# Substitutions in a nanobody against a DUF2787 domain-containing protein

The target was a DUF2787 domain-containing protein from Gammaproteobacteria.

Target sequence: MNRFTISGVNEELVRPMHCFLDALMSENIIPNTVKRIALNIRSKDMNSRFQPIEIQLERASSQAPWQLRFIATFDVIVTGTPQKELSLYFNFVGCWFYHPEIKQCSLQRPEVQTLLASWIKAITHTLTTQPTISINITSAH

Starting nanobody, numbered sequentially along the chain: QLQLVESGGGLVQAGGSMRLSCAASRNIDDLEVGWHRQAPGKQRELVAKILGGSTYYADSVKGRFTISRDNTKNTVYLQMNSLKVEDTAVYYCAAIDFGLGEYYWGQGTQVTVSS

Here is the predicted structure of the unmutated complex.
């Protein structure tokens, strides 16, 4: 039984993305009443250039697979008044991608699929080599 | 095509609390929604924003204000505690639909904090 449902990605990305999400969820126990969660990935090192990440998952019931809603990354601007701005936004349910410089486009563009593949590899590497990176799971509405 | 209606503003004593609401005319699941404020003689400034479960607060309100969302009601809230006279401003709800590249603003609601 597949633990996740992932829409809008090339067939070759389905298994890598399942593996990626499975590793992030790890052994965490999610209460049966919780139907939407946010995975927040950030560096505990205040000097790190690691962009904070939010991944949202939703399920119809405690027995249903988790549907991947979106992956968002944020750029933390530290010029005078720090701000948190959207940097990469992969919306799987709506099948679109956003970046501040290129704006919105289809998630299914080859360039976006290549970026997603590269991004997953980079984050997976960072998670396995950087002990300061933490993953926090919270319920969402 | 998206309407934002603020409510909950008014007069409040310093040290008091107030909750603002921003009701959207459609689903807000994929929207970034935020509160901005403009005090007399000052430029409009971001107070707080939320995208998914990720929040941001201006330093001047951090620890006192909380932004939250209820997607079942298409509503975003700003809970304002420990209010100061300096918090007096018109508060505006704003939303960004990154999928459509569209930006929306509400009409604003006045918050007045008296000493």
């Amino acid at each position: 039984m597949n633990r996740f449902t992932i829409s809008g990605v090339n067939e070759e990305l389905v298994r890598p993305m399942h593996c990626f999400l499975d590793a992030l969820m790890s052994e965490n126990i999610i209460p049966n009443t919780v139907k939407r969660i946010a995975l927040n990935i950030r560096s505990k090192d205040m000097n790190s250039r690691f962009q904070p990440i939010e991944i949202q998952l939703e399920r119809a019931s405690s027995q249903a697979p988790w549907q991947l809603r979106f992956i968002a990354t944020f750029d933390v601007i530290v010029t005078g008044t720090p701000q948190k701005e959207l940097s990469l936004y992969f919306n799987f349910v709506g099948c679109w991608f956003y970046h501040p410089e290129i704006k919105q486009c289809s998630l299914q563009r080859p360039e976006v699929q290549t970026l997603l593949a590269s991004w997953i590899k980079a984050i997976t590497h960072t998670l396995t080599t950087q002990p300061t990176i933490s993953i926090n799971i919270t319920s969402a509405h | 095509q998206l309407q934002l209606v603020e409510s909950g503003g008014g007069l409040v004593q310093a040290g008091g609390s107030m909750r603002l609401s921003c009701a959207a005319s459609r689903n807000i699941d994929d929207l970034e929604v935020g509160w901005h404020r403009q005090a007399p003689g000052k430029q409009r400034e971001l107070v707080a924003k939320i995208l998914g479960g990720s929040t941001y607060y201006a330093d001047s309100v951090k620890g006192r204000f909380t932004i939250s969302r209820d997607n079942t009601k298409n509503t975003v809230y700003l809970q304002m505690n420990s209010l100061k006279v300096e918090d007096t401003a018109v508060y505006y709800c704003a939303a960004i639909d990154f999928g459509l590249g569209e930006y929306y603003w509400g009409q604003g609601t006045q918050v007045t904090v008296s000493s």

All structures and outcomes here are computational predictions, and none has been tested by experiment.

## S54N

Against the target, the S54N mutant was predicted to perform far worse than the starting design, which remained the incumbent. In CDR2, the binder's Ser54 had hydrogen-bonded to target Glu54 through both backbone and side chain, and had rested against target Phe74. The mutant could not be placed reliably. Asparagine can also form hydrogen bonds, but its larger amide may not have fitted where the small hydroxyl did.

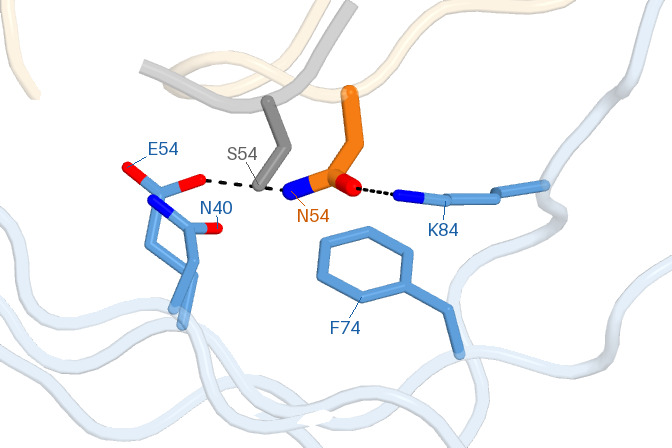
S54N, with the old side chain in gray, the new one in orange, and target Asn40, Glu54, Phe74 and Lys84 in blue. Throughout, dashed lines are the polar contacts of just the one model drawn; a bond that most other predictions lack is treated as absent in the text.

## F98M

Against the incumbent, F98M likely lost on binding by a wide margin. The binder's Phe98, in CDR3, had lain against a hydrophobic patch formed by target Leu86, Trp96 and Tyr98. With methionine, no convincing complex emerged. Hydrophobicity alone was apparently insufficient, perhaps because a flexible chain matches aromatic neighbours less well than a flat ring does.

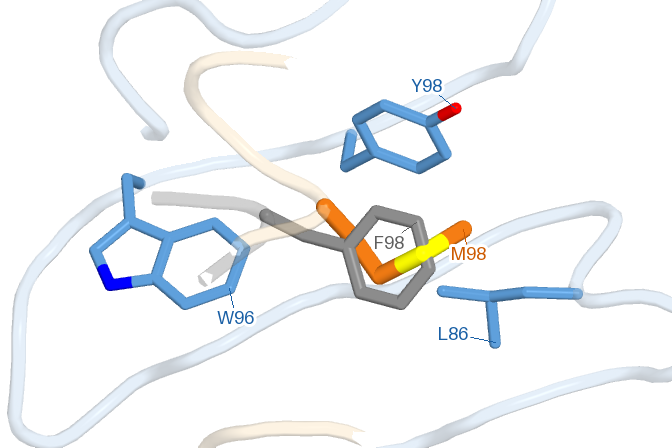
F98M laid onto the earlier design's pose, with target Leu86, Trp96 and Tyr98.

## G99T

Introduced into the binder, G99T gave a predicted affinity that was severely compromised. Gly99 in CDR3 had only grazed target Trp96 and Gln104, and the mutant's position on the target was uncertain, so the contacts did not explain the loss. The loop may need either the clearance or the backbone freedom that glycine provides.

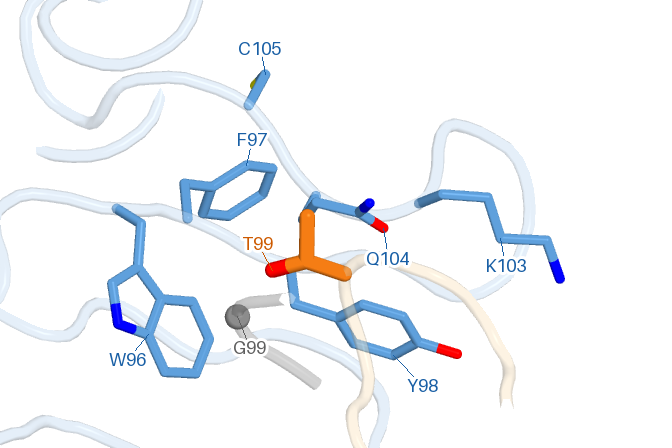
G99T superimposed on the earlier design's pose, near target Trp96, Tyr98 and Gln104.

## F98E

The F98E substitution sharply reduced modelled affinity for the target. It replaced the CDR3 ring that had covered target Leu86, Trp96 and Tyr98 with a carboxylate, and no dependable binding mode was found. Stripping water from a negative charge is costly, and this largely nonpolar patch probably offered little in return.

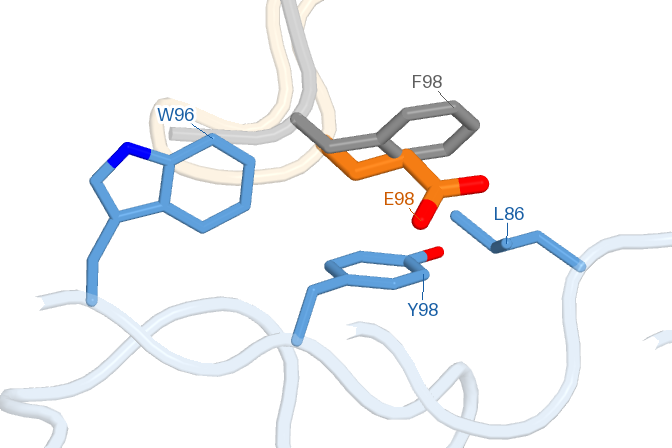
F98E overlaid on the earlier design's pose, beside target Leu86, Trp96 and Tyr98.

## D29S

With D29S, computed binding came out much weaker than for the incumbent. The binder's Asp29, in CDR1, had formed salt bridges with target Arg36 and Arg69, whereas the serine mutant had no well-defined placement. Serine is small and polar but neutral, so the loss of charge pairing plausibly contributed.

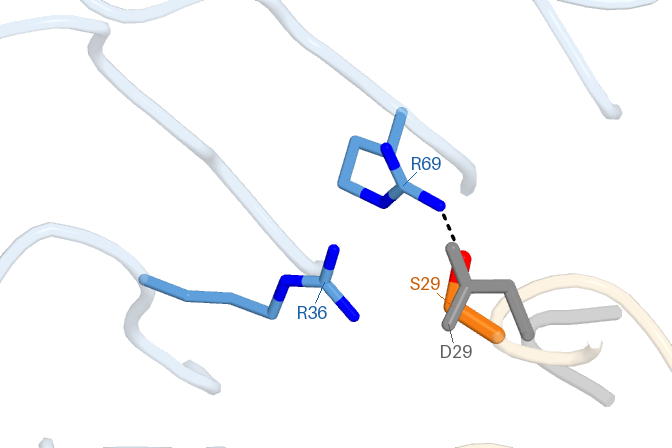
D29S, with target Arg36 and Arg69.

## D29E

The D29E mutant was predicted to perform far worse against the target than the incumbent. Glutamate preserved the negative charge that the binder's Asp29 had presented to target Arg36 and Arg69, yet the complex could not be modelled with confidence. This suggested that geometry mattered as well as charge, since the extra methylene shifts the carboxylate and adds flexibility.

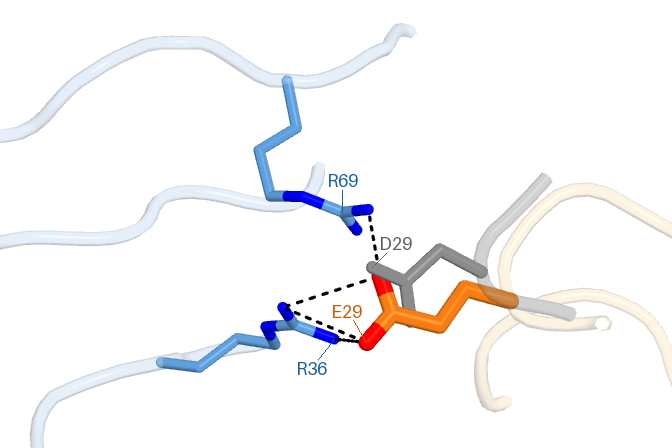
D29E, with target Arg36 and Arg69.

## F98Y

Against the incumbent, F98Y likely won on binding by a large margin, and it was carried forward. The binder's new Tyr98 lay against target Leu86, Trp96 and Tyr98, just as phenylalanine had. Tyrosine kept the aromatic ring and added a hydroxyl, which might suit a partly exposed edge of the patch. No new hydrogen bond appeared at this residue, however, and its contacts did not account for the gain.

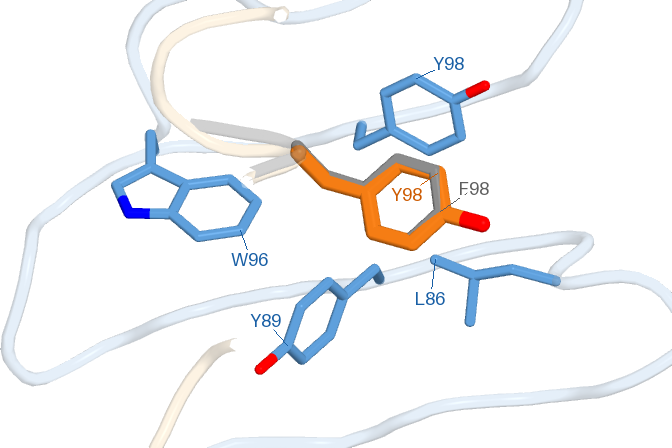
F98Y, with target Leu86, Tyr89, Trp96 and Tyr98.

## D29S on the F98Y background

Introduced into the new incumbent, D29S again left predicted affinity badly compromised. The binder's Asp29 had still been paired with target Arg36 and Arg69, and without it the nanobody found no clear docking position. The improvement in CDR3 apparently could not compensate for removing this CDR1 carboxylate.

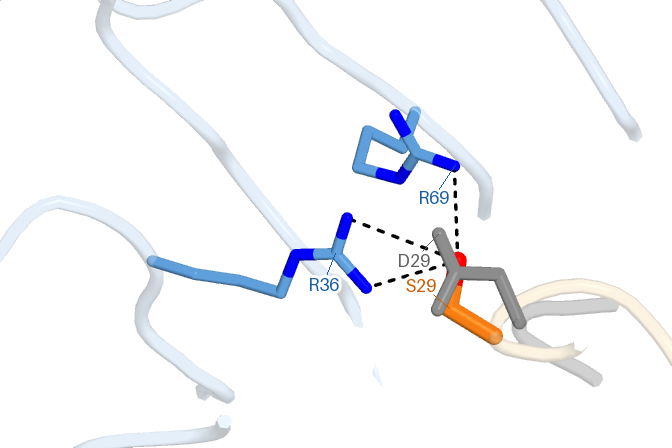
D29S in the F98Y design, with target Arg36 and Arg69.

## Y98S

The Y98S substitution greatly weakened expected affinity for the target. Serine retained a hydroxyl but removed the ring that had met target Leu86, Trp96 and Tyr98, and the resulting complex was too uncertain to interpret. Whatever the tyrosine hydroxyl contributed, it seemed to depend on the ring that carried it.

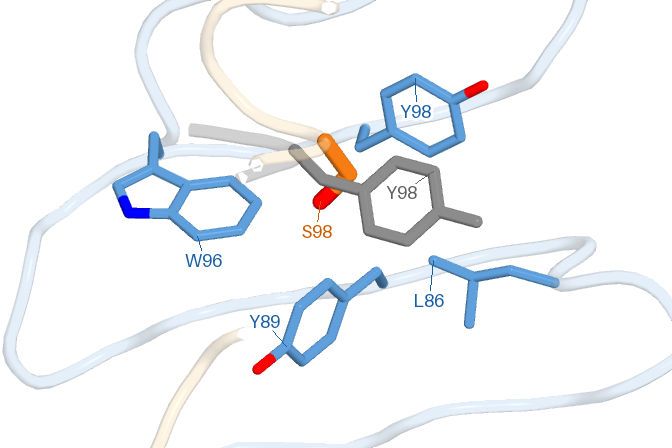
Y98S laid onto the earlier design's pose, with target Leu86, Tyr89, Trp96 and Tyr98.

## Y56F

With Y56F, predicted binding came out about equal to that of the incumbent, which was retained. The binder's Tyr56, in CDR2, had leaned on target Gln83 and Lys84 and hydrogen-bonded to the backbone of target Pro82. Phenylalanine gave up that bond but lay along Pro82, Gln83 and Lys84. The hydroxyl therefore looked dispensable against this target loop.

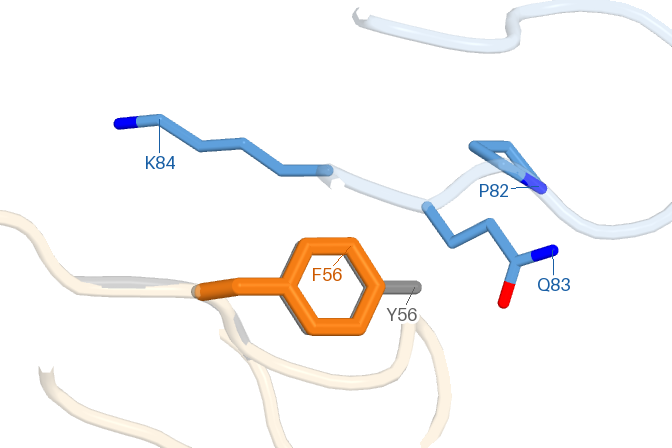
Y56F, with target Pro82, Gln83 and Lys84.

## G99L

Against the target, the G99L mutant performed far worse than the incumbent in the predictions. The binder's Gly99 had made only glancing contact with target Trp96 and Gln104, and adding a hydrophobic side chain left the binding mode unresolved. Since threonine had fared similarly, crowding or a change in loop shape seemed a likelier cause than polarity.

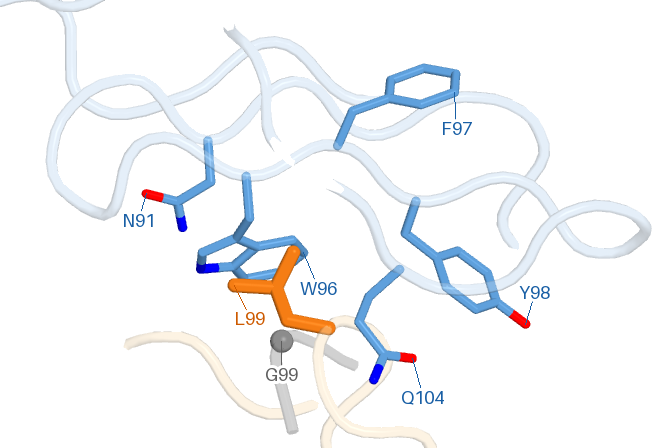
G99L superimposed on the earlier design's pose, near target Asn91, Trp96, Tyr98 and Gln104.

## D30W

Against the incumbent, D30W likely lost heavily on binding. In CDR1, the binder's Asp30 had made a salt bridge with target Arg69 and a hydrogen bond with target Asn91. The mutant yielded no trustworthy arrangement with the target. A bulky, neutral indole cannot reproduce that charge pairing, and it may also have crowded the site.

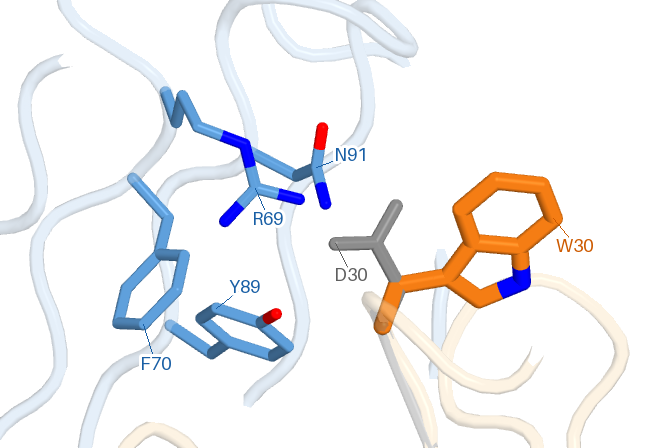
D30W overlaid on the earlier design's pose, with target Arg69, Phe70, Tyr89 and Asn91.

## G53T

Introduced into the binder, G53T gave an improved predicted affinity, and it joined F98Y in the incumbent. Gly53 in CDR2 had offered only a backbone hydrogen bond to target Glu54. Threonine kept that bond, added side-chain hydrogen bonds to target Asn40 and Glu54, and nestled against target Ala38 and Ala140. Its hydroxyl and methyl groups seemed well matched to this mixed polar and nonpolar surface.

Elsewhere, binder Asp30 gained a backbone hydrogen bond to target Tyr89, binder Leu51 came into contact with the same tyrosine, and binder Tyr56 settled against target Pro82. Binder Asp29 lost its salt bridge to target Arg69. The benefit may thus have come partly from a wider adjustment of the interface.

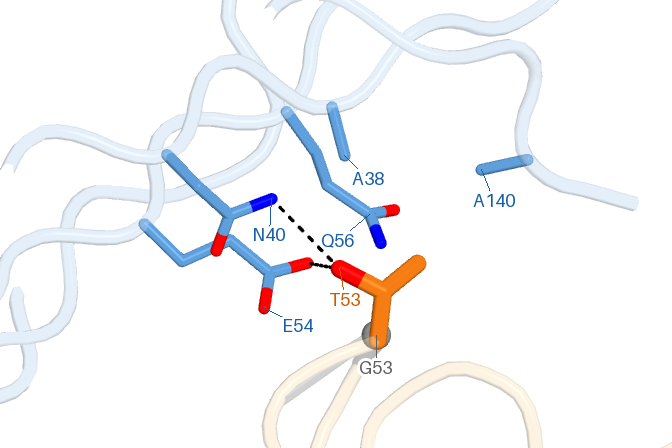
G53T, with target Ala38, Asn40, Glu54, Gln56 and Ala140.

## Y98R

The Y98R substitution compromised predicted affinity for the target. In the incumbent, binder Tyr98 touched target Leu86, Tyr89, Trp96 and Tyr98. Arginine stayed against target Trp96 and Tyr98 and hydrogen-bonded to the latter, but no longer met Leu86 or Tyr89. Hydrogen bonds also disappeared between the backbone of binder Asp30 and target Tyr89, and between binder Lys49 and the backbone of target Lys84. The flat guanidinium group was probably only a partial substitute for a ring.

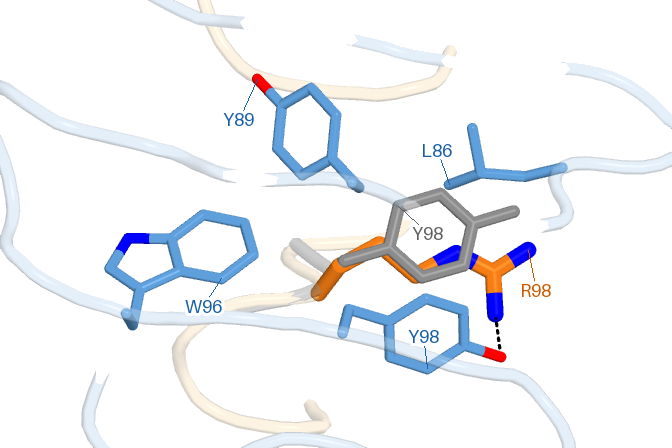
Y98R, with target Leu86, Tyr89, Trp96 and Tyr98.

## L51W

With L51W, modelled binding came out far weaker than for the incumbent. Tryptophan at this CDR2 position touched the same target residues as leucine: Phe74, Leu86 and Tyr89. Binder Asp29 regained its salt bridge with target Arg69, but binder Asp30 and Tyr98 both lost contact with target Tyr89, and binder Glu32 came close to the similarly charged target Glu85. The larger ring may have shifted the nanobody into a less complementary position.

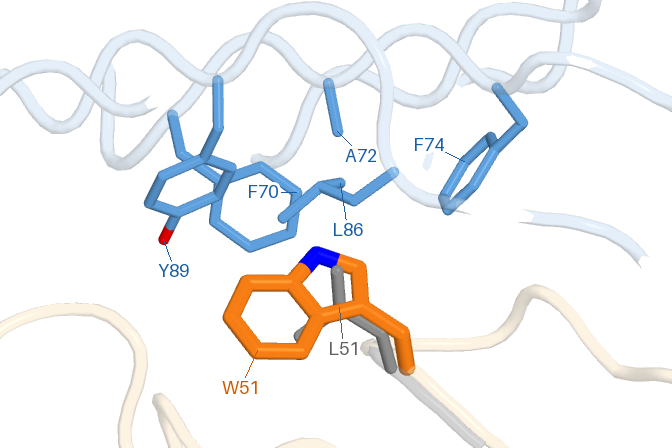
L51W, with target Phe70, Ala72, Phe74, Leu86 and Tyr89.

## S54L

Against the target, the S54L mutant was computed to perform far worse than the incumbent. Leucine still rested on target Phe74, but lacked the backbone and side-chain hydrogen bonds that serine had made to target Glu54. Next to it, binder Thr53 traded packing against target Ala38 for packing against Glu54. Together with S54N, this suggested that the position needed both small size and a well-placed hydroxyl.

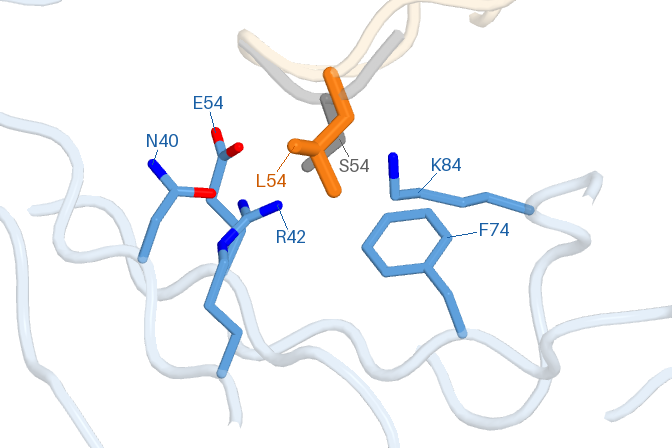
S54L, with target Asn40, Arg42, Glu54, Phe74 and Lys84.

## Y56N

Against the incumbent, Y56N likely tied on binding, and it was not carried forward. Asparagine lost tyrosine's contacts with target Pro82, stayed against target Gln83 and Lys84, and hydrogen-bonded to the Lys84 backbone. Binder Lys49 lost its own bond to that backbone, while binder Asp59 gained contact with target Thr81. This target loop appeared to accept alternative contacts, even without an aromatic partner.

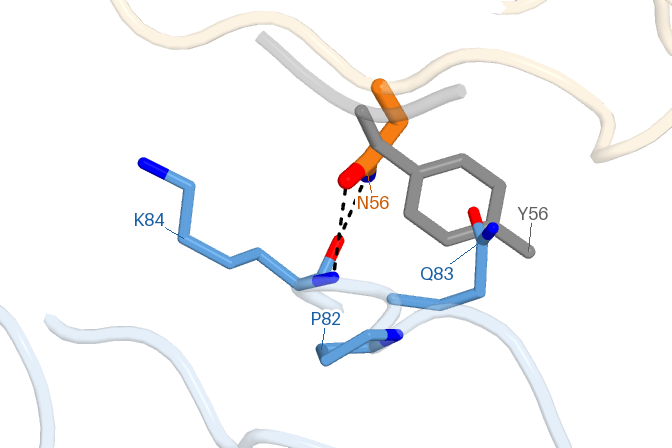
Y56N, with target Pro82, Gln83 and Lys84.

## G52K

Introduced into the binder, G52K gave a much poorer predicted affinity. Gly52 in CDR2 had only brushed target Glu54, Gln56 and Phe70. Although lysine might in principle pair with that glutamate, the mutant had no credible placement, and the contacts left the cause open. A long side chain may have lacked room or distorted the CDR2 turn.

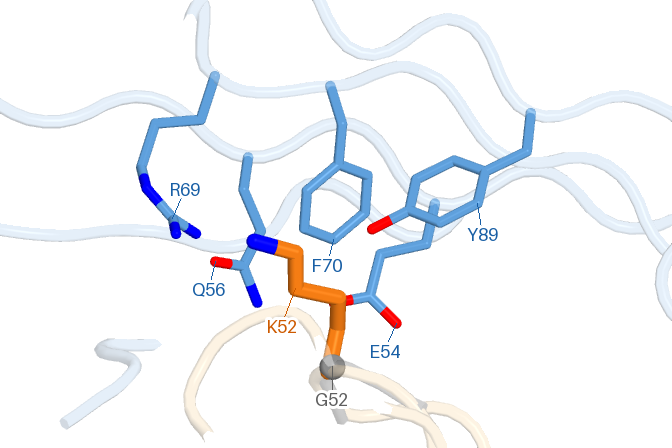
G52K laid onto the earlier design's pose, with target Glu54, Gln56, Arg69, Phe70 and Tyr89.

## The final design: G53T and F98Y

The best design combined G53T with F98Y and was predicted to bind far better than the starting nanobody, with a confidently modelled interface.

Final sequence: QLQLVESGGGLVQAGGSMRLSCAASRNIDDLEVGWHRQAPGKQRELVAKILGTSTYYADSVKGRFTISRDNTKNTVYLQMNSLKVEDTAVYYCAAIDYGLGEYYWGQGTQVTVSS

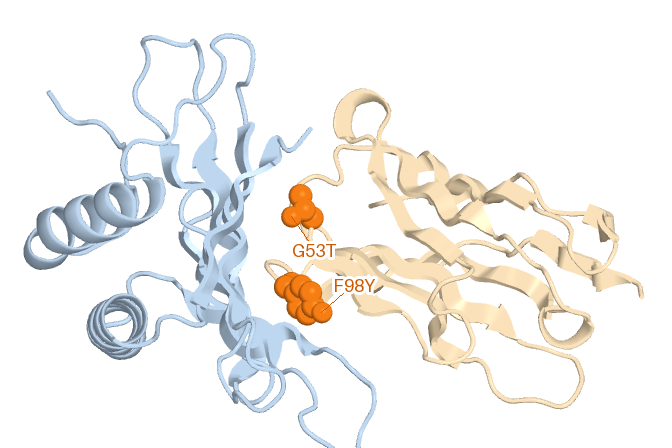
The whole final complex, with the target in pale blue, the binder in pale orange, and the G53T and F98Y side chains as orange spheres.

## What this target wants from a binder

In CDR3, the predictions favored an aromatic ring at binder position 98 against target Leu86, Tyr89, Trp96 and Tyr98. Tyrosine was the best residue tried, while flexible, small or charged replacements were disfavored.

In CDR2, they favored compact hydroxyl-bearing residues, Thr53 and Ser54, around target Glu54, and the moderate bulk of Leu51 against target Phe74, Leu86 and Tyr89. Binder position 56 was the tolerant site, with tyrosine, phenylalanine and asparagine predicted to serve about equally.

In CDR1, they favored aspartate at positions 29 and 30, facing target Arg36 and Arg69, and even glutamate was a poor replacement at 29. The final interface also paired binder Lys49 with target Lys84 and Glu85, and the binder's framework Asn71 with target His141, although neither binder position was varied.

The predictions argued against enlarging binder positions 51 or 54, removing either of these CDR1 carboxylates, or giving up the ring at 98. They also favored leaving binder Gly52 and Gly99 alone: these residues made little contact, yet every replacement tried greatly weakened predicted binding.